# A helical minibinder on a louse globin

The starting design is a 67-residue minibinder that lays its second and third helices against a helical face of its target, a globin domain-containing protein from Anoplura, the sucking lice. Every structure and binding effect described here is computed rather than measured.

Target sequence: MGLENSKVIPMTSDDFENVQNSWKVVMQNAEENGMFIFKTFLEKHNYFSFFKKFENTPRDELYQNQVFKNHAANIIQAIDNVILNLDNEALIKSELTALGKMHKKRKITEQQFEELKIVILEILDDVFKLPEDVLKAWSKTLNNAFVFVFDGLAMGE

Starting binder: SLREQMRGMSDDEKVAFLLKHLRAAYRRARAAGDTEGQLEIFVLIESKMDDEPDWIDDAVDAIDKFQ

A model of the two together, with the target as the first chain:
Amino acid sequence: MGLENSKVIPMTSDDFENVQNSWKVVMQNAEENGMFIFKTFLEKHNYFSFFKKFENTPRDELYQNQVFKNHAANIIQAIDNVILNLDNEALIKSELTALGKMHKKRKITEQQFEELKIVILEILDDVFKLPEDVLKAWSKTLNNAFVFVFDGLAMGE
Amino acid sequence: SLREQMRGMSDDEKVAFLLKHLRAAYRRARAAGDTEGQLEIFVLIESKMDDEPDWIDDAVDAIDKFQ
């Protein structure tokens, strides 16, 4: 199993501050950044064919397609919910376990979540140019969140 | 009313409109310390991807409940 159950790495106060402050910058352009994350993920992994409602939309029209926009918004909002509630692990666990269970019904796998995580971290590094200590805080945050998502995937039918 | 504001929107536009209001309701629940409400709203937001019947009505009801 690729998930290390029961192992959430504690966050320091500097980790919380680093993630929350850098996230505020990303959220200044939440819709555009969410769409960029999702487009990058779909391009990197050739996943456009899974989305019949926009798979044939020309790339220069993609950001105007409402179905694509809604999916992208869900990604950025889920991250925002984690950051918003960093001080409430019980709630984060409940939310992300539920998210994992729902994605199991959609046939989404741990590998695809890991692929998305890597895309997010690459964009924070390459586009937002976040310093190494901030990127380490983000990696810890996402790894901790994904413990709960993967628990939910294992529970889902 | 939310239903009046949605007149003339496509279904996908209604979803986007309601998702924005659900996100605002989520923050109101958080500000009130209502973590059960936060979870309820989060699950509703995430369930849209499953094309649940009555999702639009459920979203309107939840937004009104968490005013």

Binder helix 2 runs from target Gln66, past Ala73 and Gln77, to Leu84 and Asn85. Helix 3 returns along target Leu91, Glu95, Leu99 and Met102 to Arg106. Each round edits the current lead, the best design so far.

## The edge at target Leu84 and Asn85

What happens with R30W, given that binder Arg30 rests on target Leu84 and hydrogen-bonds to its backbone and to Asn85? The edit is predicted to be neutral and is not kept. Trp30 still lies against Leu84 but makes neither hydrogen bond, so either those bonds add little or the broad ring compensates.

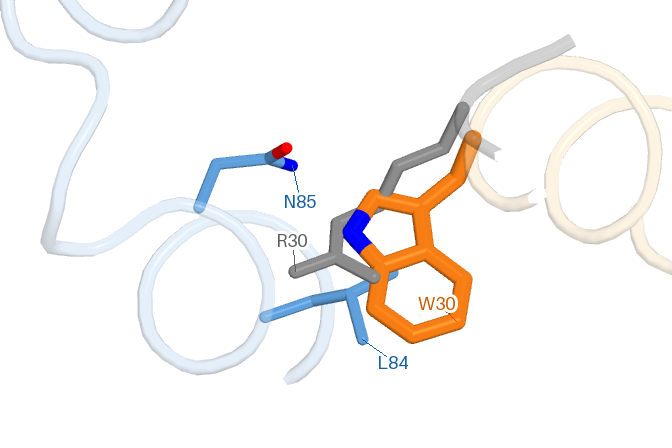
R30W beside target Leu84 and Asn85, with the old side chain gray, the new one orange and target residues blue. Only one of the repeated predictions is pictured each time, with dashes for its possible hydrogen bonds; the text follows the consensus of the predictions, so the two can differ.

What if R30W comes with Q38K, replacing a glutamine that hydrogen-bonds to target Asn85 and touches Leu91? Predicted affinity falls steeply, and the pair is dropped. The binder can no longer be placed reliably. Since R30W alone is tolerated, suspicion falls on Lys38, or on removing both partners of Asn85 together.

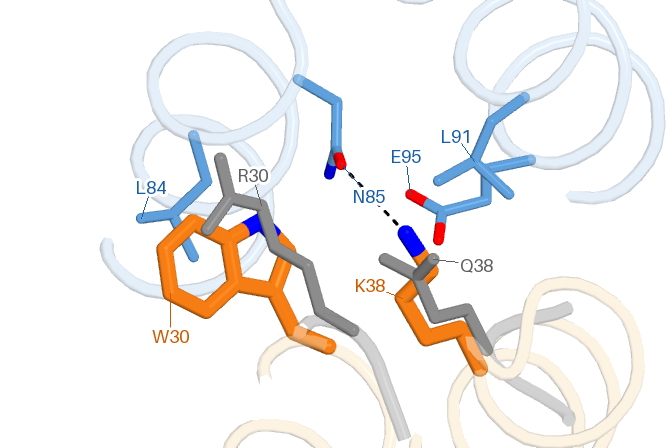
R30W and Q38K near target Leu84, Asn85, Leu91 and Glu95.

## The patch at target Ala73 and Gln77

Binder Arg23 lies across target Ala73 and Gln77 without forming a salt bridge, so what does R23F do? It is predicted to improve binding, and this design becomes the current lead. Phe23 covers the same residues, while binder Leu19 gains contact with target Asn74. A rigid, nonpolar ring probably suits the alanine methyl group and the glutamine's carbon chain better than a flexible, charged side chain does.

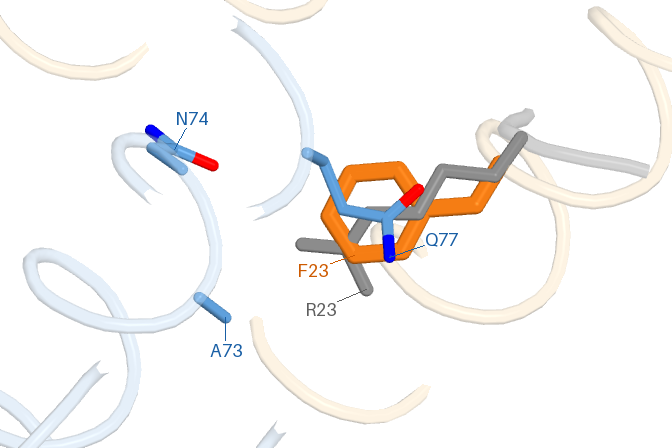
R23F beside target Ala73, Asn74 and Gln77.

## Around target Met102 and Arg106

How does the binder fare with D50N, which neutralizes the aspartate paired with target Arg106? The predicted effect is strongly negative, so Asp50 stays. No dependable binding arrangement emerges. The salt bridge may help anchor helix 3 in this particular design.

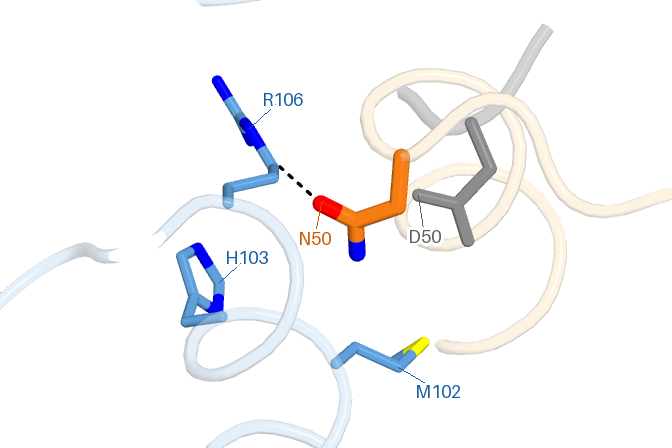
D50N near target Met102, His103 and Arg106.

And E46V, where the glutamate lies against target Leu99 and Met102 and its backbone hydrogen-bonds to Arg106? This edit is predicted to be harmful and is set aside. Val46 reaches only Met102. Binder Met49 loses target His71 and Arg106, while binder Lys48 comes up against Arg106, a like charge. A short, branched side chain may fill this space poorly.

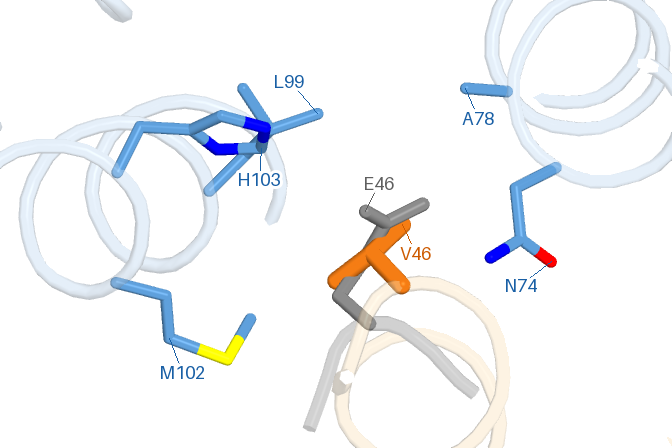
E46V among target Asn74, Ala78, Leu99, Met102 and His103.

## Across both binder helices

What follows from D12T, F42H and D50W together? Binder Asp12 contacts target Gln66, Val67 and Asn70; Phe42 sits among target Ala78, Asn81, Glu95 and Leu99; Asp50 pairs with target Arg106. The set is predicted to impair binding severely and is discarded. With no trustworthy placement to inspect, the cause stays unassigned, though a more polar ring and a lost salt bridge are both candidates.

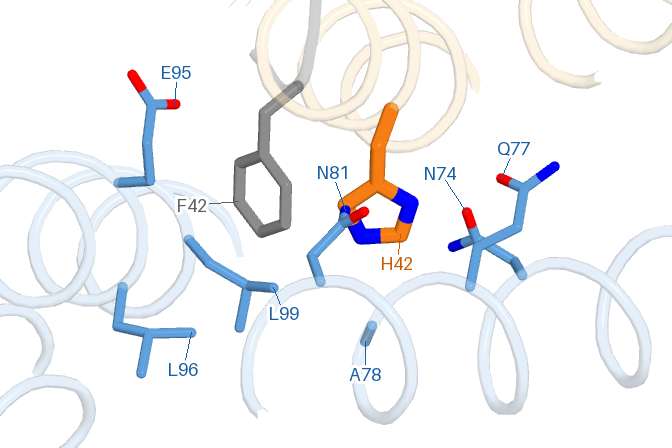
F42H among target residues including Ala78, Asn81, Glu95 and Leu99.

How about L19E, Y26S and T35V? Binder Leu19 touches target Asn70 and Asn74, Tyr26 lies on target Asn81 and Glu95 while hydrogen-bonding to Asn85 and Glu95, and Thr35 grazes target Asn88 and Leu91. Predicted affinity falls sharply, and the current lead stands. The variant has no well-defined position on the target. Added charge at 19 or the missing ring at 26 could be responsible, but neither is tested alone.

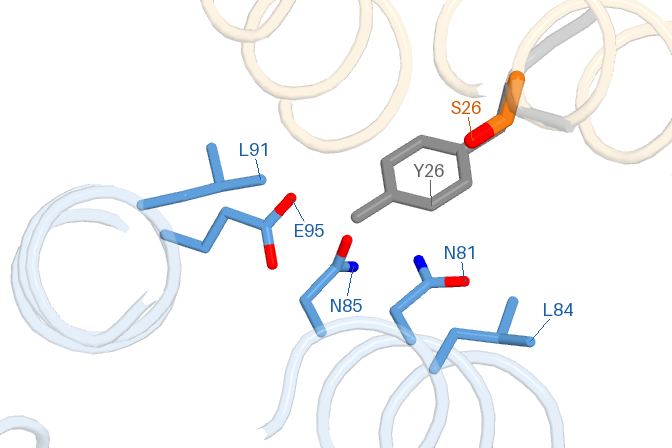
Y26S, laid onto the earlier design's pose, near target Asn81, Asn85 and Glu95.

What of E13P, F23M and I45V, where Glu13 only brushes target Gln66, Phe23 covers target Ala73 and Gln77, and Ile45 just reaches target Asn74? The predicted effect is negative, and the set is not adopted. Pro13 and Val45 remain marginal, Met23 keeps only Gln77, and binder Leu19 leaves Asn74. Thinner packing at 23 is a plausible cause, although proline could also disturb the helix.

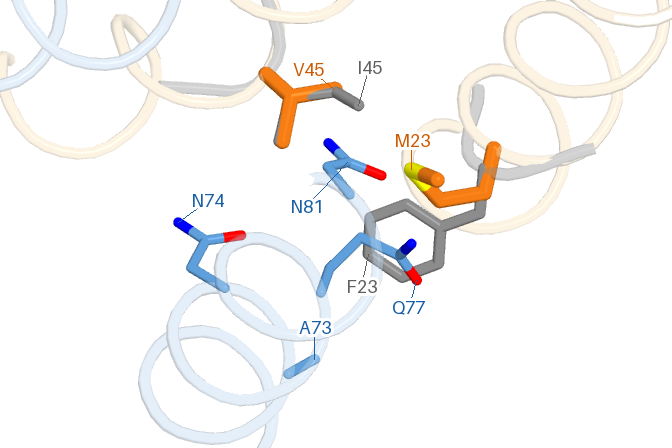
F23M and I45V near target Ala73, Asn74, Gln77 and Asn81.

With binder Ala16 against target Gln66 and binder Glu46 against target Leu99 and Met102, what do A16S and E46Y bring? Together they are predicted to be neutral, so neither is kept. Ser16 adds a hydrogen bond to Gln66. Tyr46 retains Leu99 and Met102 and also meets target Asn74 and Ala78, hydrogen-bonding to their backbones. Losses may offset these gains: binder Leu19 leaves Asn74, and binder Met49 shifts from target His71 toward Met102.

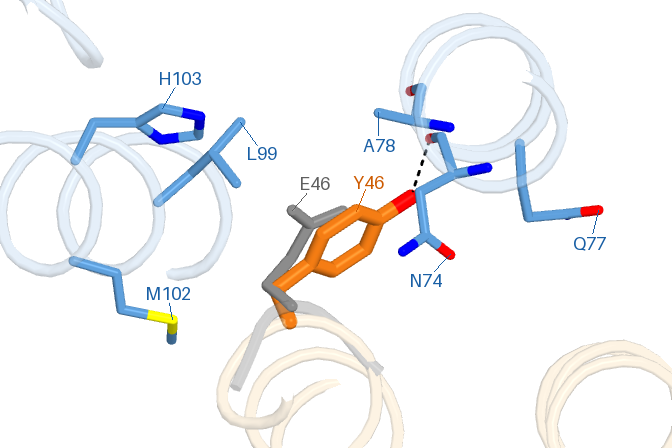
E46Y among target residues including Asn74, Ala78, Leu99 and Met102.

Where do F23I and V43A take us, replacing the ring on target Ala73 and Gln77 and a valine that skims target Ala98 and Met102? The pair is predicted to be deleterious and is dropped. Ala43 skims only Met102, Ile23 loses Ala73, and binder Leu19 loses target Asn74. The resemblance to the Met23 variant suggests that a flat ring spans this patch better than an aliphatic chain, though neither edit at 23 comes alone.

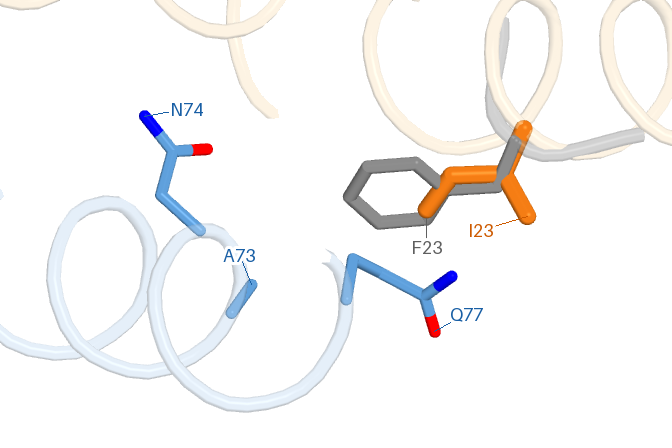
F23I beside target Ala73, Asn74 and Gln77.

## The center, near target Glu95 and Leu99

What would you expect from D12S, R27D and F42L? Binder Asp12 meets target Gln66, Val67 and Asn70, Arg27 forms a salt bridge with target Asp80, and Phe42 fills the space between target Ala78, Asn81, Glu95 and Leu99. The combination is predicted to be very harmful and goes no further. No reliable complex is obtained. Asp27 would presumably repel Asp80, but the other edits may share the blame.

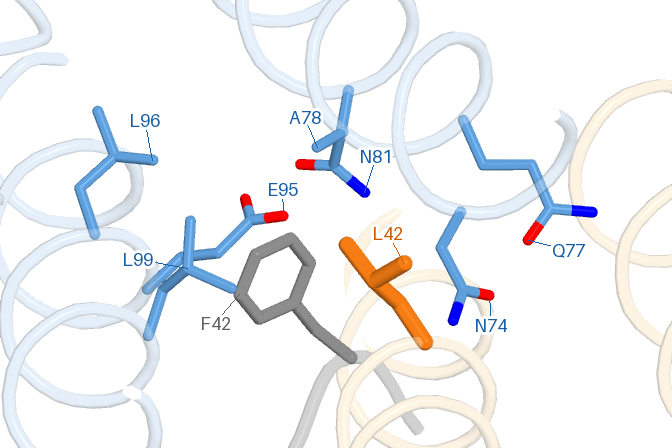
F42L among target residues including Ala78, Asn81, Glu95 and Leu99.

What about F42D in that same space, with M49L replacing the methionine on target His71 and Arg106? Predicted affinity falls a long way, leaving the current lead in place. The variant's placement is uncertain. Putting a small, charged carboxylate beside target Leu99 and the acidic Glu95 seems a likelier cause than the conservative edit at 49.

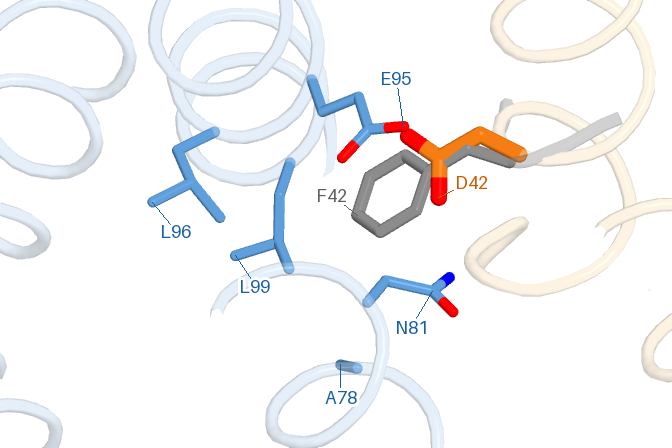
F42D, laid onto the earlier design's pose, near target Ala78, Asn81, Glu95 and Leu99.

What if the phenylalanines on target Ala73 and Leu99 become other rings, through F23Y and F42H? The predicted effect is large and negative, and both phenylalanines stay. Tyr23 touches target Gln77 and hydrogen-bonds to Asn74 and the Ala73 backbone. His42 touches target Glu95 and bonds to its backbone, but loses Ala78, Asn81 and Leu99. The new hydrogen bonds, which must compete with water, apparently fail to repay the lost packing.

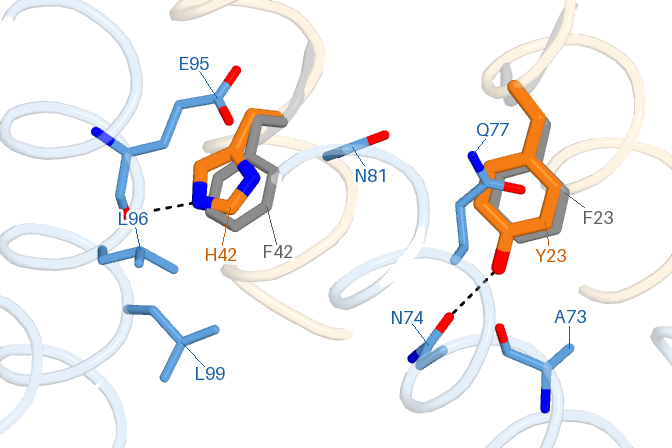
F23Y and F42H near target Ala73, Asn74, Gln77, Glu95 and Leu99.

## From target Gln66 to Asn81

Binder Glu13 hardly reaches target Gln66, so what does E13Y change? It is predicted to be harmless but no help, and is not carried forward. Tyr13 does settle against Gln66, but this peripheral contact is probably too exposed to count for much.

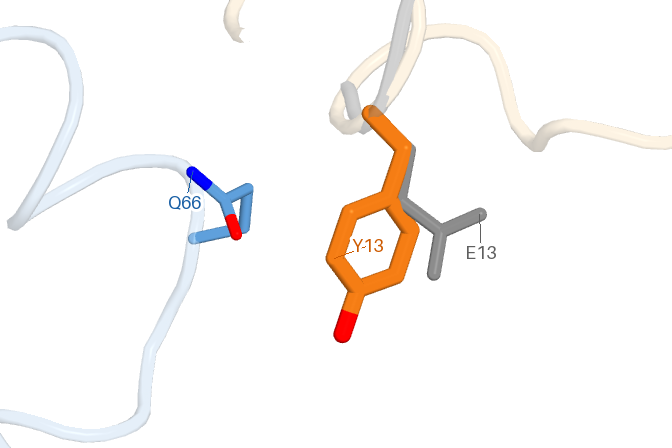
E13Y beside target Gln66.

How do Y26R, I45V and D50N behave together? Binder Tyr26 engages target Asn81, Asn85 and Glu95, Ile45 grazes target Asn74, and Asp50 pairs with target Arg106. The set is predicted to be beneficial, and all three edits enter the current lead. Arg26 rests on Asn81 and hydrogen-bonds to the backbone of target Gln77, Val45 stays marginal, and Asn50 brushes target Met102. Binder Thr35 gains target Leu91, and the backbone bond to Arg106 passes from binder Glu46 to Met49, while binder Leu19 and Phe42 lose Asn74 and Asn81, respectively.

Recall that D50N alone is predicted to be very harmful. Arg26, whose positive charge may suit the neighborhood of target Asp80 and Glu95, could be what makes the salt bridge dispensable, but the contacts do not settle this.

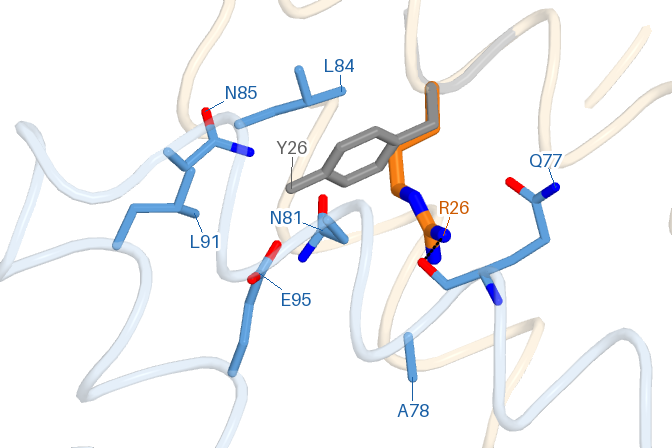
Y26R near target residues including Gln77, Asn81, Asn85 and Glu95.

What comes of A16G and K48A, where Ala16 touches target Gln66 and Lys48 has no lasting target contact? Predicted affinity rises, and both edits are kept. The Gly16 backbone hydrogen-bonds to target Asn70, which binder Val15 now touches too. Binder Met49 moves from target His103 and Arg106 to Asn70 and His71, while Ala48 remains without a partner. Glycine may let helix 2 approach more closely, and losing the lysine may ease repulsion from Arg106; their shares cannot be separated.

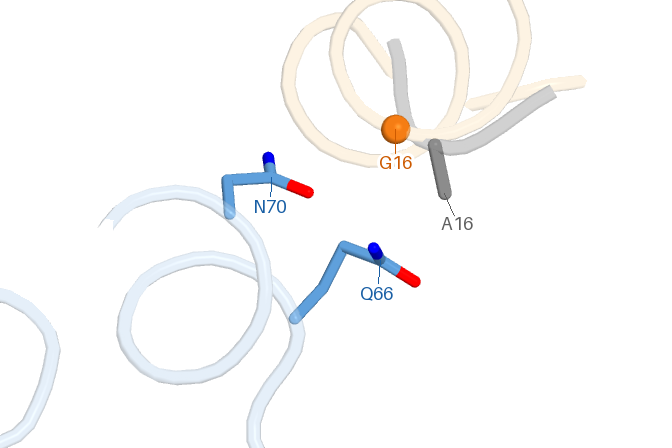
A16G beside target Gln66 and Asn70.

## The whole interface

The best design carries A16G, R23F, Y26R, I45V, K48A and D50N, and its predicted affinity is far above that of the start.

Final binder: SLREQMRGMSDDEKVGFLLKHLFAARRRARAAGDTEGQLEIFVLVESAMNDEPDWIDDAVDAIDKFQ

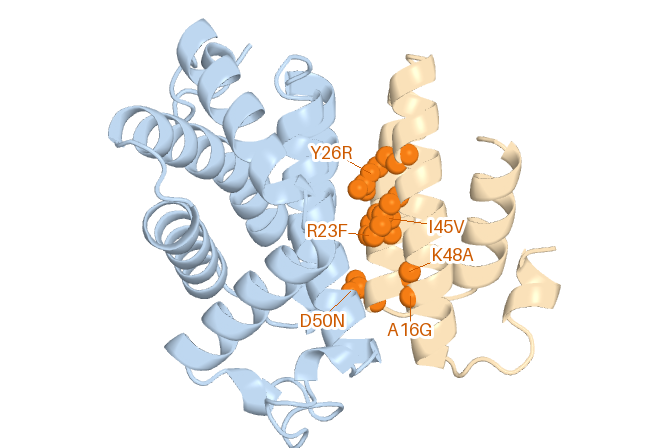
The final complex, with the target pale blue, the binder pale orange and side chains that differ from the start as orange spheres.

What does this target want from a binder? The predictions favor nonpolar rings at the center: Phe23 on target Ala73 and Gln77, the only gain traced to a single edit, and Phe42 on target Glu95 and Leu99. Every variant replacing Phe42 is predicted to bind far more weakly, although each carries other edits. Position 46 appears to need a side chain long enough to reach target Leu99 as well as Met102.

Around that center, the favored design has polar partners: Arg26 for target Gln77 and Asn81, Arg27 for Asp80, Gln38 for Asn85, and the acidic Asp12 and Glu52 for target Lys53 and Lys105. Glycine at 16, beside target Asn70, is favored together with alanine at 48.

The predictions argue against polar residues at 42, aliphatic replacements at 23, valine at 46 and, more tentatively, an acid at 27 or lysine at 38. They support removing the charge at 50 only in company with other edits, and they give no reason to trade central packing for extra hydrogen bonds.